# Nanobody variants against a bacterial DUF4160 domain-containing protein

Target, a DUF4160 domain-containing protein (possibly a single domain of it): MPTISMFYGIIIRMLFMDTQQDHLPHLHVEYQGKRAVISIPEGNLLEGDLPAKKLRLVQAWVAIHEDELMADWALAVNGEPVFPIDPLR

Starting nanobody (VHH): EVQLVESGGGLVQPGRSLTLSCAASGFDVEDSIMGWYRQAPGKQRELVAAIVDYASAYADSVKGRFTISRDNAKNSIYLQMNSLRPEDTALYYCARFAPVNNKLEKVWGQGTQVTVSS

Backbone model:
Amino acid sequence: MPTISMFYGIIIRMLFMDTQQDHLPHLHVEYQGKRAVISIPEGNLLEGDLPAKKLRLVQAWVAIHEDELMADWALAVNGEPVFPIDPLR
Amino acid sequence: EVQLVESGGGLVQPGRSLTLSCAASGFDVEDSIMGWYRQAPGKQRELVAAIVDYASAYADSVKGRFTISRDNAKNSIYLQMNSLRPEDTALYYCARFAPVNNKLEKVWGQGTQVTVSS
Repeated sequence: MPTISMFYGIIIRMLFMDTQQDHLPHLHVEYQGKRAVISIPEGNLLEGDLPAKKLRLVQAWVAIHEDELMADWALAVNGEPVFPIDPLR
Repeated sequence: EVQLVESGGGLVQPGRSLTLSCAASGFDVEDSIMGWYRQAPGKQRELVAAIVDYASAYADSVKGRFTISRDNAKNSIYLQMNSLRPEDTALYYCARFAPVNNKLEKVWGQGTQVTVSS
């Protein structure tokens, strides 16, 4: 599962296997052993949890990078390598 | 009642600076994801800067020129715009990203016009 960004102890990965997920574009997010699934481009929490402040960081990051994330999702669906996306600073 | 009121727009020459303000009421900016969007004529609205907790992010077109900031005591956010260019001409909106039933919804202000022209 490729890592596409990391910031503030948060790891963001894009999983291109959709046999267990619906058609919704999404990210897998991990922070200190906690897991979450976040929709893109909307930034909605679909599954799991994160500390509230970390969730807000991910949601802000998704908001600024919507186009890059949807481009990466299209690549992943077609079985192509995804590109890293700049972290929050 | 949630309200966002932008101010500070105007007509400026290229290369000059301008500071936009957004006064918020009905919620605390400190606990929120806040951002500045802009919409140029004939274009889609785009997010140019966001601030959350101790972090900020910028669109590539404004990195190094624009700075978002927050004043929790005044419940306000700001956008410092330096080295302005004609392509920065747009209606600028303050926005709040609010969680509602596990969904993230956007609330907009009325906008303030920035015009960069010789």

The site comprised a helical stretch of the target from K53 to I64, flanked by loops carrying Y8, E42 to L45, and D86 to R89. In the starting design, binder I33, L47, V52, A57 and F97 lay against the helix. Binder Y54 and A55 met target Y8, binder K63 formed a salt bridge with target D86, and CDR3 residues 102 to 104 ran alongside target N44 and L45.

All structures and outcomes described here came from computation, and none was measured experimentally. Residues are numbered sequentially along each chain, without an antibody numbering scheme. Each trial was built on, and compared with, the incumbent, the best design up to that point.

## Trial 1: P99L

P99L in CDR3 ranked worse than the starting design. The proline had no persistent contact with the target, and the variant could not be placed with confidence. Lost contacts therefore did not explain the result, although proline may have helped to shape the loop.

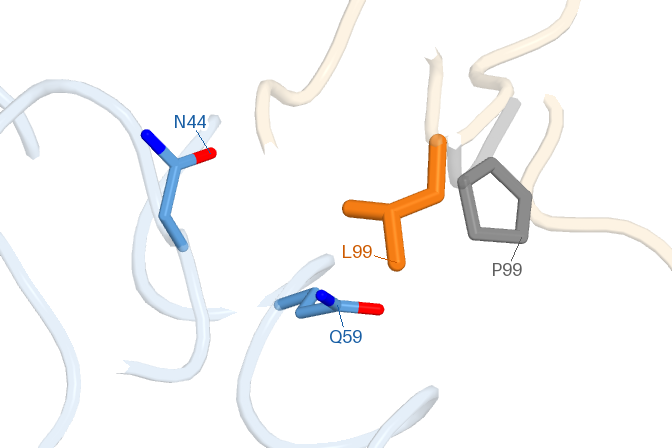
P99L near target N44 and Q59, with the old side chain in gray, the new one in orange and target residues in blue. Throughout, dashed lines are the polar contacts of just the one model drawn; a bond that most other predictions lack is treated as absent in the text.

## Trial 2: I33W+A55V+K103I

Predicted affinity decreased with I33W+A55V+K103I. Binder I33 in CDR1 had rested on target R56, Q59 and A60, binder A55 on target Y8 and L88, and binder K103 on target N44. The variant gave no reliable complex. Tryptophan may have been too bulky against the helix, but its effect was not isolated.

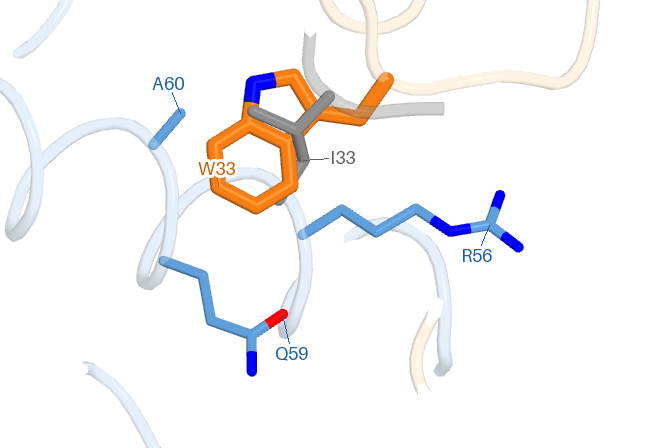
I33W beside target R56, Q59 and A60.

## Trial 3: I33Q+D53Y+Y54W

I33Q+D53Y+Y54W ranked worse, and its binding mode was uncertain. It made the helix contact at binder position 33 polar and enlarged two CDR2 residues: D53, which had grazed target K53, and Y54, which had leaned on target Y8. Either lost nonpolar contact or crowding could have been responsible.

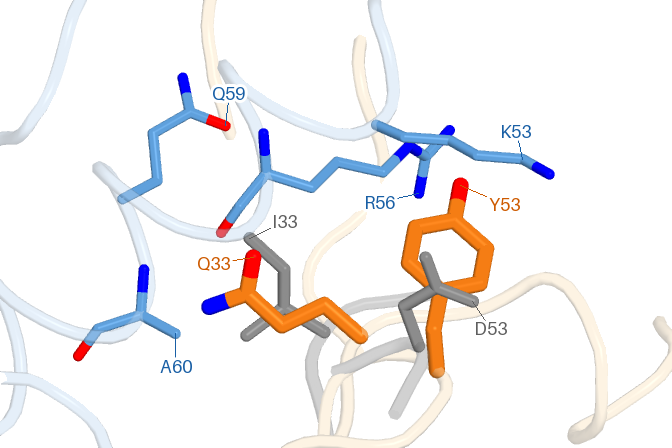
I33Q and D53Y with target K53, R56, Q59 and A60.

## Trial 4: Y58W

Y58W left predicted affinity essentially unchanged and was not retained. The CDR2 tyrosine had only brushed target I64, and tryptophan made similarly marginal contact with target I64 and R89, as would suit a position at the rim. A salt bridge appeared between binder D53 and target R56 without any net gain.

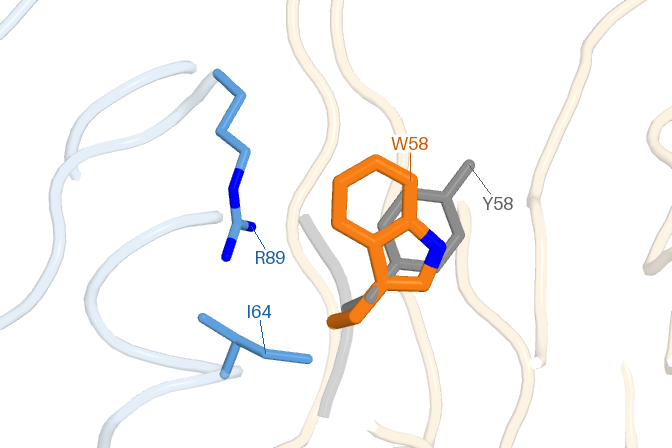
Y58W near target I64 and R89.

## Trial 5: I33R

I33R ranked below the incumbent. Isoleucine had fitted against target R56, Q59 and A60, whereas the arginine variant had no dependable placement. A long, positively charged side chain probably suited neither the nonpolar surface around target A60 nor the charge of target R56.

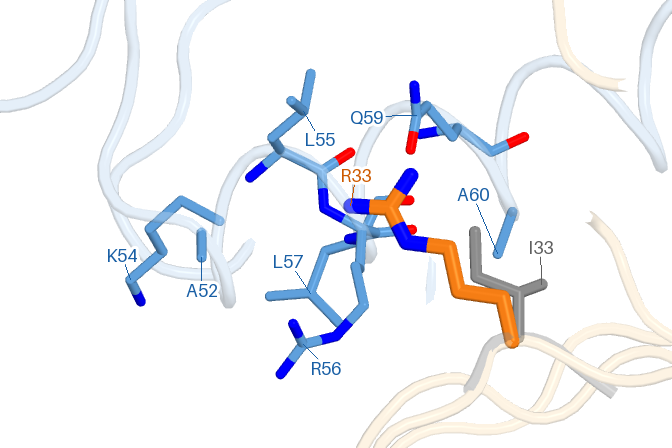
I33R, with the variant laid onto the earlier design's pose, among target residues including R56, Q59 and A60.

## Trial 6: Y54R+S56T+N102G

Y54R+S56T+N102G lowered predicted affinity, and the complex was poorly defined. Binder Y54 had contacted target Y8, binder S56 had skimmed target L88 and R89, and binder N102 had shared a backbone hydrogen bond with target L45. Glycine can still form that bond, but its flexibility may have loosened CDR3. The other mutations could equally have contributed.

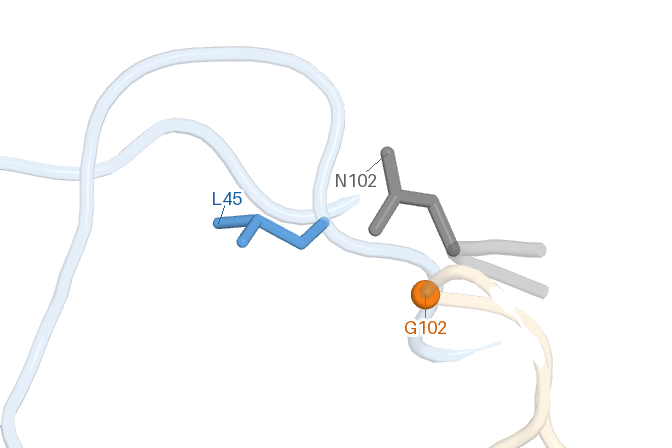
N102G beside target L45.

## Trial 7: D53E

D53E increased predicted affinity and was carried forward. Aspartate had scarcely reached target K53, whereas glutamate lay against target K53 and L57 and formed a salt bridge with target R56. The charge was unchanged, so the additional methylene probably helped by extending the acid toward this basic part of the helix while adding packing surface.

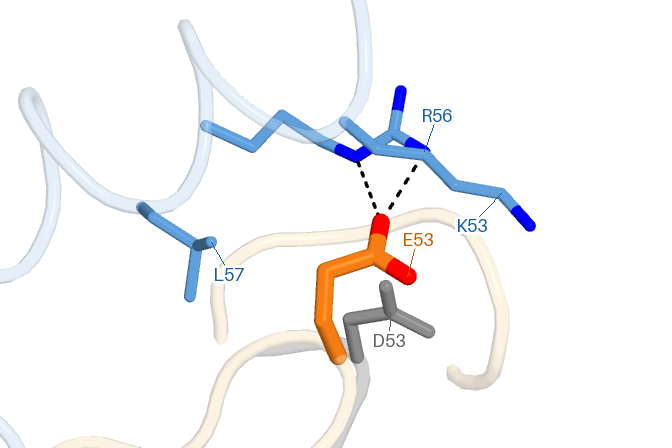
D53E with target K53, R56 and L57.

## Trial 8: K103I

K103I ranked better and joined D53E in the incumbent. Both side chains lay against target N44, so the contacts did not explain the gain. A β-branched residue may have steadied an extended CDR3 backbone. The result also suggested that the loss in trial 2 came from the accompanying mutations.

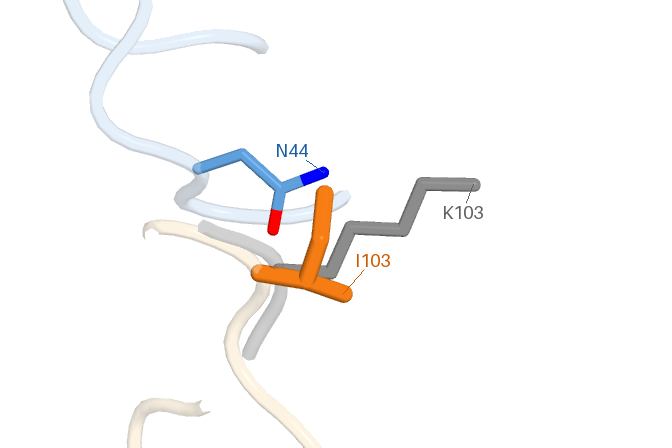
K103I beside target N44.

## Trial 9: A55K

Predicted affinity decreased sharply with A55K. The CDR2 alanine had nestled against target Y8 and L88, and no trustworthy complex emerged with lysine. This largely nonpolar spot probably could not accommodate a long, charged side chain.

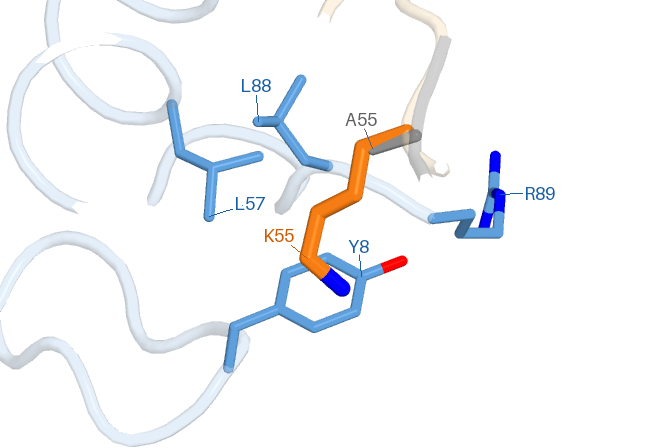
A55K, with the variant laid onto the earlier design's pose, near target Y8, L57, L88 and R89.

## Trial 10: A59R+I103T+L104Y

A59R+I103T+L104Y ranked far worse and could not be positioned reliably. Binder A59 had made only glancing contact with target I64. In CDR3, I103 had rested on target N44, while L104 had hydrogen-bonded to that residue through its backbone and contacted target Q59. Disturbance of this CDR3 segment was a plausible cause, although the trial did not separate the mutations.

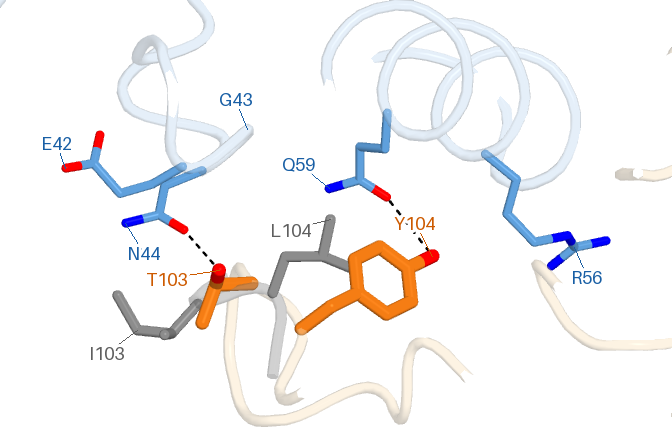
L104Y and I103T with target E42, G43, N44, R56 and Q59.

## Trial 11: L104N

L104N caused a large decrease in predicted affinity. The backbone hydrogen bond to target N44 and the contact with target Q59 disappeared, leaving asparagine loosely near target P41, E42 and E66. Binder I103 gained contacts with target E42 and G43, including a backbone hydrogen bond to E42. Leucine's nonpolar side chain thus appeared to hold CDR3 in register.

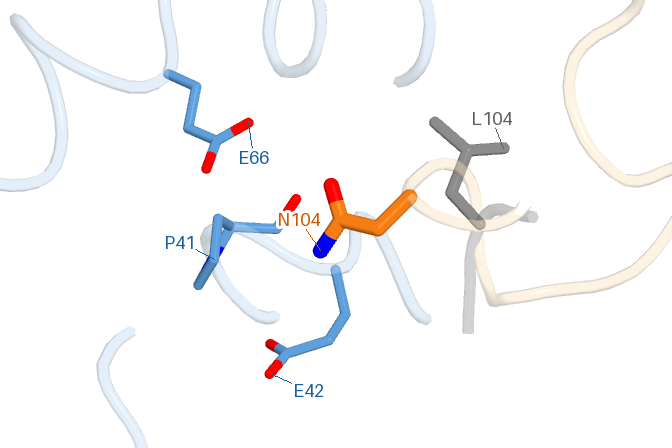
L104N, with the old binder laid onto the new pose, near target P41, E42 and E66.

## Trial 12: A55S+F97M+L104I

A55S+F97M+L104I ranked far below the incumbent. Binder S55 kept alanine's contacts and added hydrogen bonds to target Y8 and the backbone of target R89, and binder I104 preserved leucine's contacts. Binder M97, however, hardly reached target A63, against which phenylalanine had rested. Loss of the ring or the altered branching at position 104 may have outweighed the new hydrogen bonds, but the contacts did not account for so large a drop.

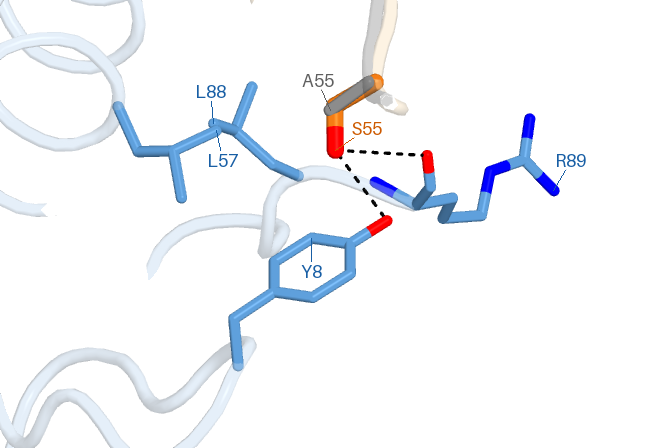
A55S with target Y8, L57, L88 and R89.

## Trial 13: D31E+S56V+A57N

With D31E+S56V+A57N, predicted affinity fell steeply and the binding mode became uncertain. Binder D31 had been at the fringe of target R56, and binder S56 at the fringe of target L88 and R89. Binder A57 had sat directly against target I64, so a polar amide on that hydrophobic surface was one possible cause.

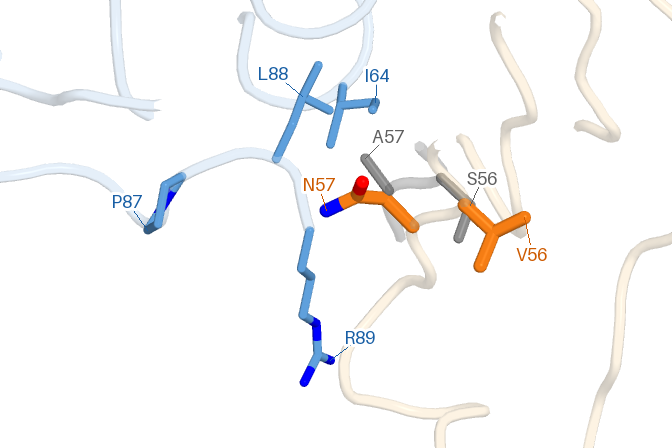
A57N and S56V near target I64, P87, L88 and R89.

## Trial 14: Y54E+A57L+P99L

Y54E+A57L+P99L ranked better, and all three mutations entered the incumbent. Where binder A57 had met only target I64, leucine spanned target A60, W61, I64 and L88. Binder L99 gained contact with target L45. In exchange, position 54 lost its contacts with target Y8 and L57 and its hydrogen bond to target K54, and binder A55 lost contact with target L88.

Fuller coverage of the hydrophobic patch plausibly outweighed these losses, but no single mutation could be credited. Because P99L alone had ranked worse in trial 1, its effect either depended on its surroundings or was offset here.

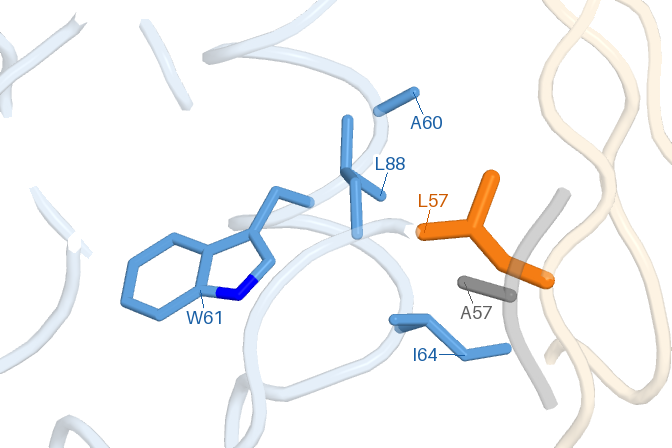
A57L with target A60, W61, I64 and L88.

## Trial 15: S32R+F97W+L104I

S32R+F97W+L104I ranked far worse, with no well-defined complex. Binder S32 had lightly touched target R56, binder F97 had covered target A63, and binder L104 had engaged target G43, N44 and Q59. Repulsion from target R56 or crowding by tryptophan was possible. As in trial 12, changes at positions 97 and 104 came together and could not be disentangled.

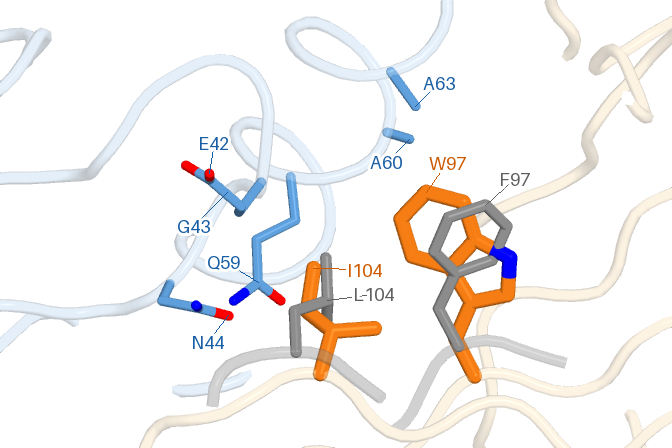
L104I and F97W among target G43, N44, Q59, A60 and A63.

## Trial 16: L104Y

L104Y greatly decreased predicted affinity. Tyrosine gave up leucine's contacts with target G43, N44 and Q59 and settled on target A63, and the binder shifted. Binder A55 regained target L88, but binder I33 lost target R56 and Q59, and binder L47 lost target A63. The ring was probably too large for leucine's place, with consequences across the interface.

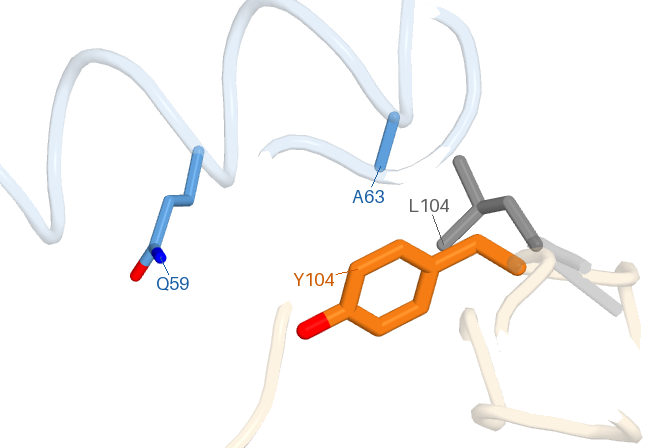
L104Y, with the old binder laid onto the new pose, near target Q59 and A63.

## Trial 17: Y58T

Y58T ranked about level with the incumbent and was not kept. Threonine, like tyrosine, only grazed target I64. Elsewhere, binder E54 gained contact with target Y8, and binder D60 approached the like-charged target E68. Together with trial 4, this suggested that side-chain size mattered little at position 58.

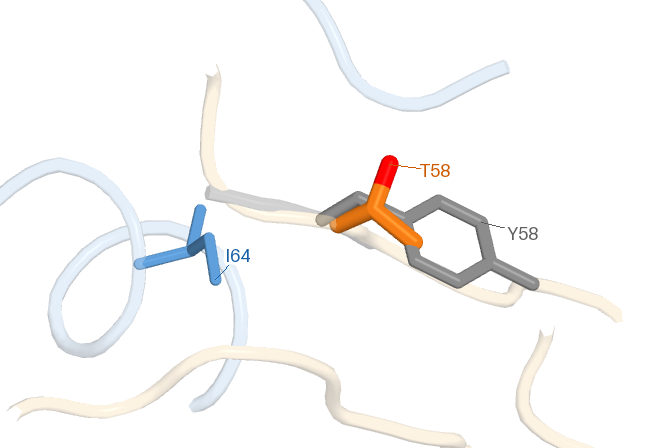
Y58T beside target I64.

## Trial 18: S32N+L57V+L104T

Predicted affinity decreased with S32N+L57V+L104T. Binder position 32 remained at the edge of target R56. Binder V57 kept target I64 and L88 but no longer reached A60 or W61. Binder T104 retained the backbone bond to target N44 and replaced leucine's packing with hydrogen bonds to target Q59 and the backbone of target E42 and G43. Although binder L99 gained contacts with target L55 and Q59, reduced nonpolar contact at position 57, 104 or both probably cost more.

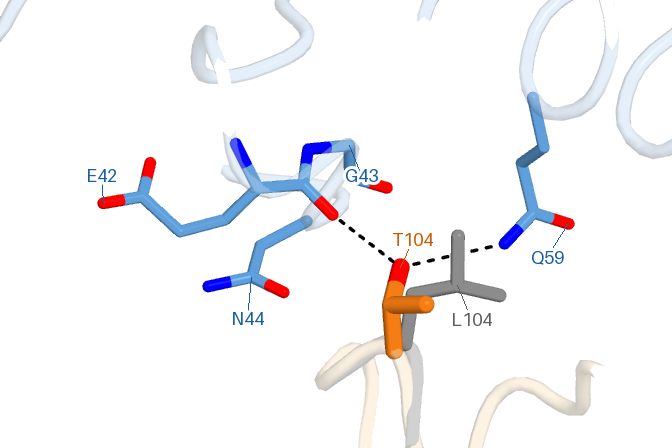
L104T with target E42, G43, N44 and Q59.

## Final design: D53E+Y54E+A57L+P99L+K103I

The best design was that of trial 14. It ranked far better than the starting nanobody, and its interface was predicted with confidence.

Final sequence: EVQLVESGGGLVQPGRSLTLSCAASGFDVEDSIMGWYRQAPGKQRELVAAIVEEASLYADSVKGRFTISRDNAKNSIYLQMNSLRPEDTALYYCARFALVNNILEKVWGQGTQVTVSS

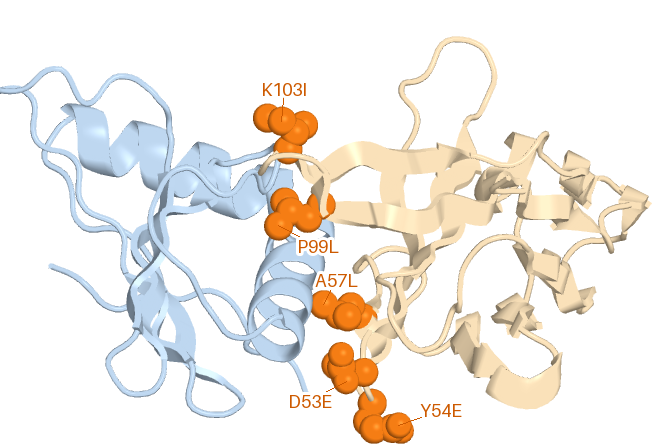
The whole final complex, with the target in pale blue, the binder in pale orange and the side chains that differ from the start as orange spheres.

## What the predictions favored

The predictions favored nonpolar coverage of the target helix by binder I33, L47, V52 and F97, with leucine at binder position 57 spanning target A60, W61, I64 and L88. At the basic end of the helix, they preferred glutamate to aspartate at binder position 53, where it paired with target R56. Along the target loop from G43 to L45, the favored CDR3 made backbone hydrogen bonds through N102 and L104, with isoleucine rather than lysine at 103 and leucine at 104. Binder E54, L57 and L99 were supported only as a set, and position 58 tolerated both a larger and a smaller residue.

The predictions disfavored long, positively charged side chains at binder positions 33 and 55, and asparagine or tyrosine at 104. Every variant that replaced binder I33, F97 or L104 ranked worse, although F97 was never changed alone. Variants that added hydrogen bonds while giving up nonpolar contact also ranked worse, suggesting that a binder to this site should preserve its hydrophobic fit first.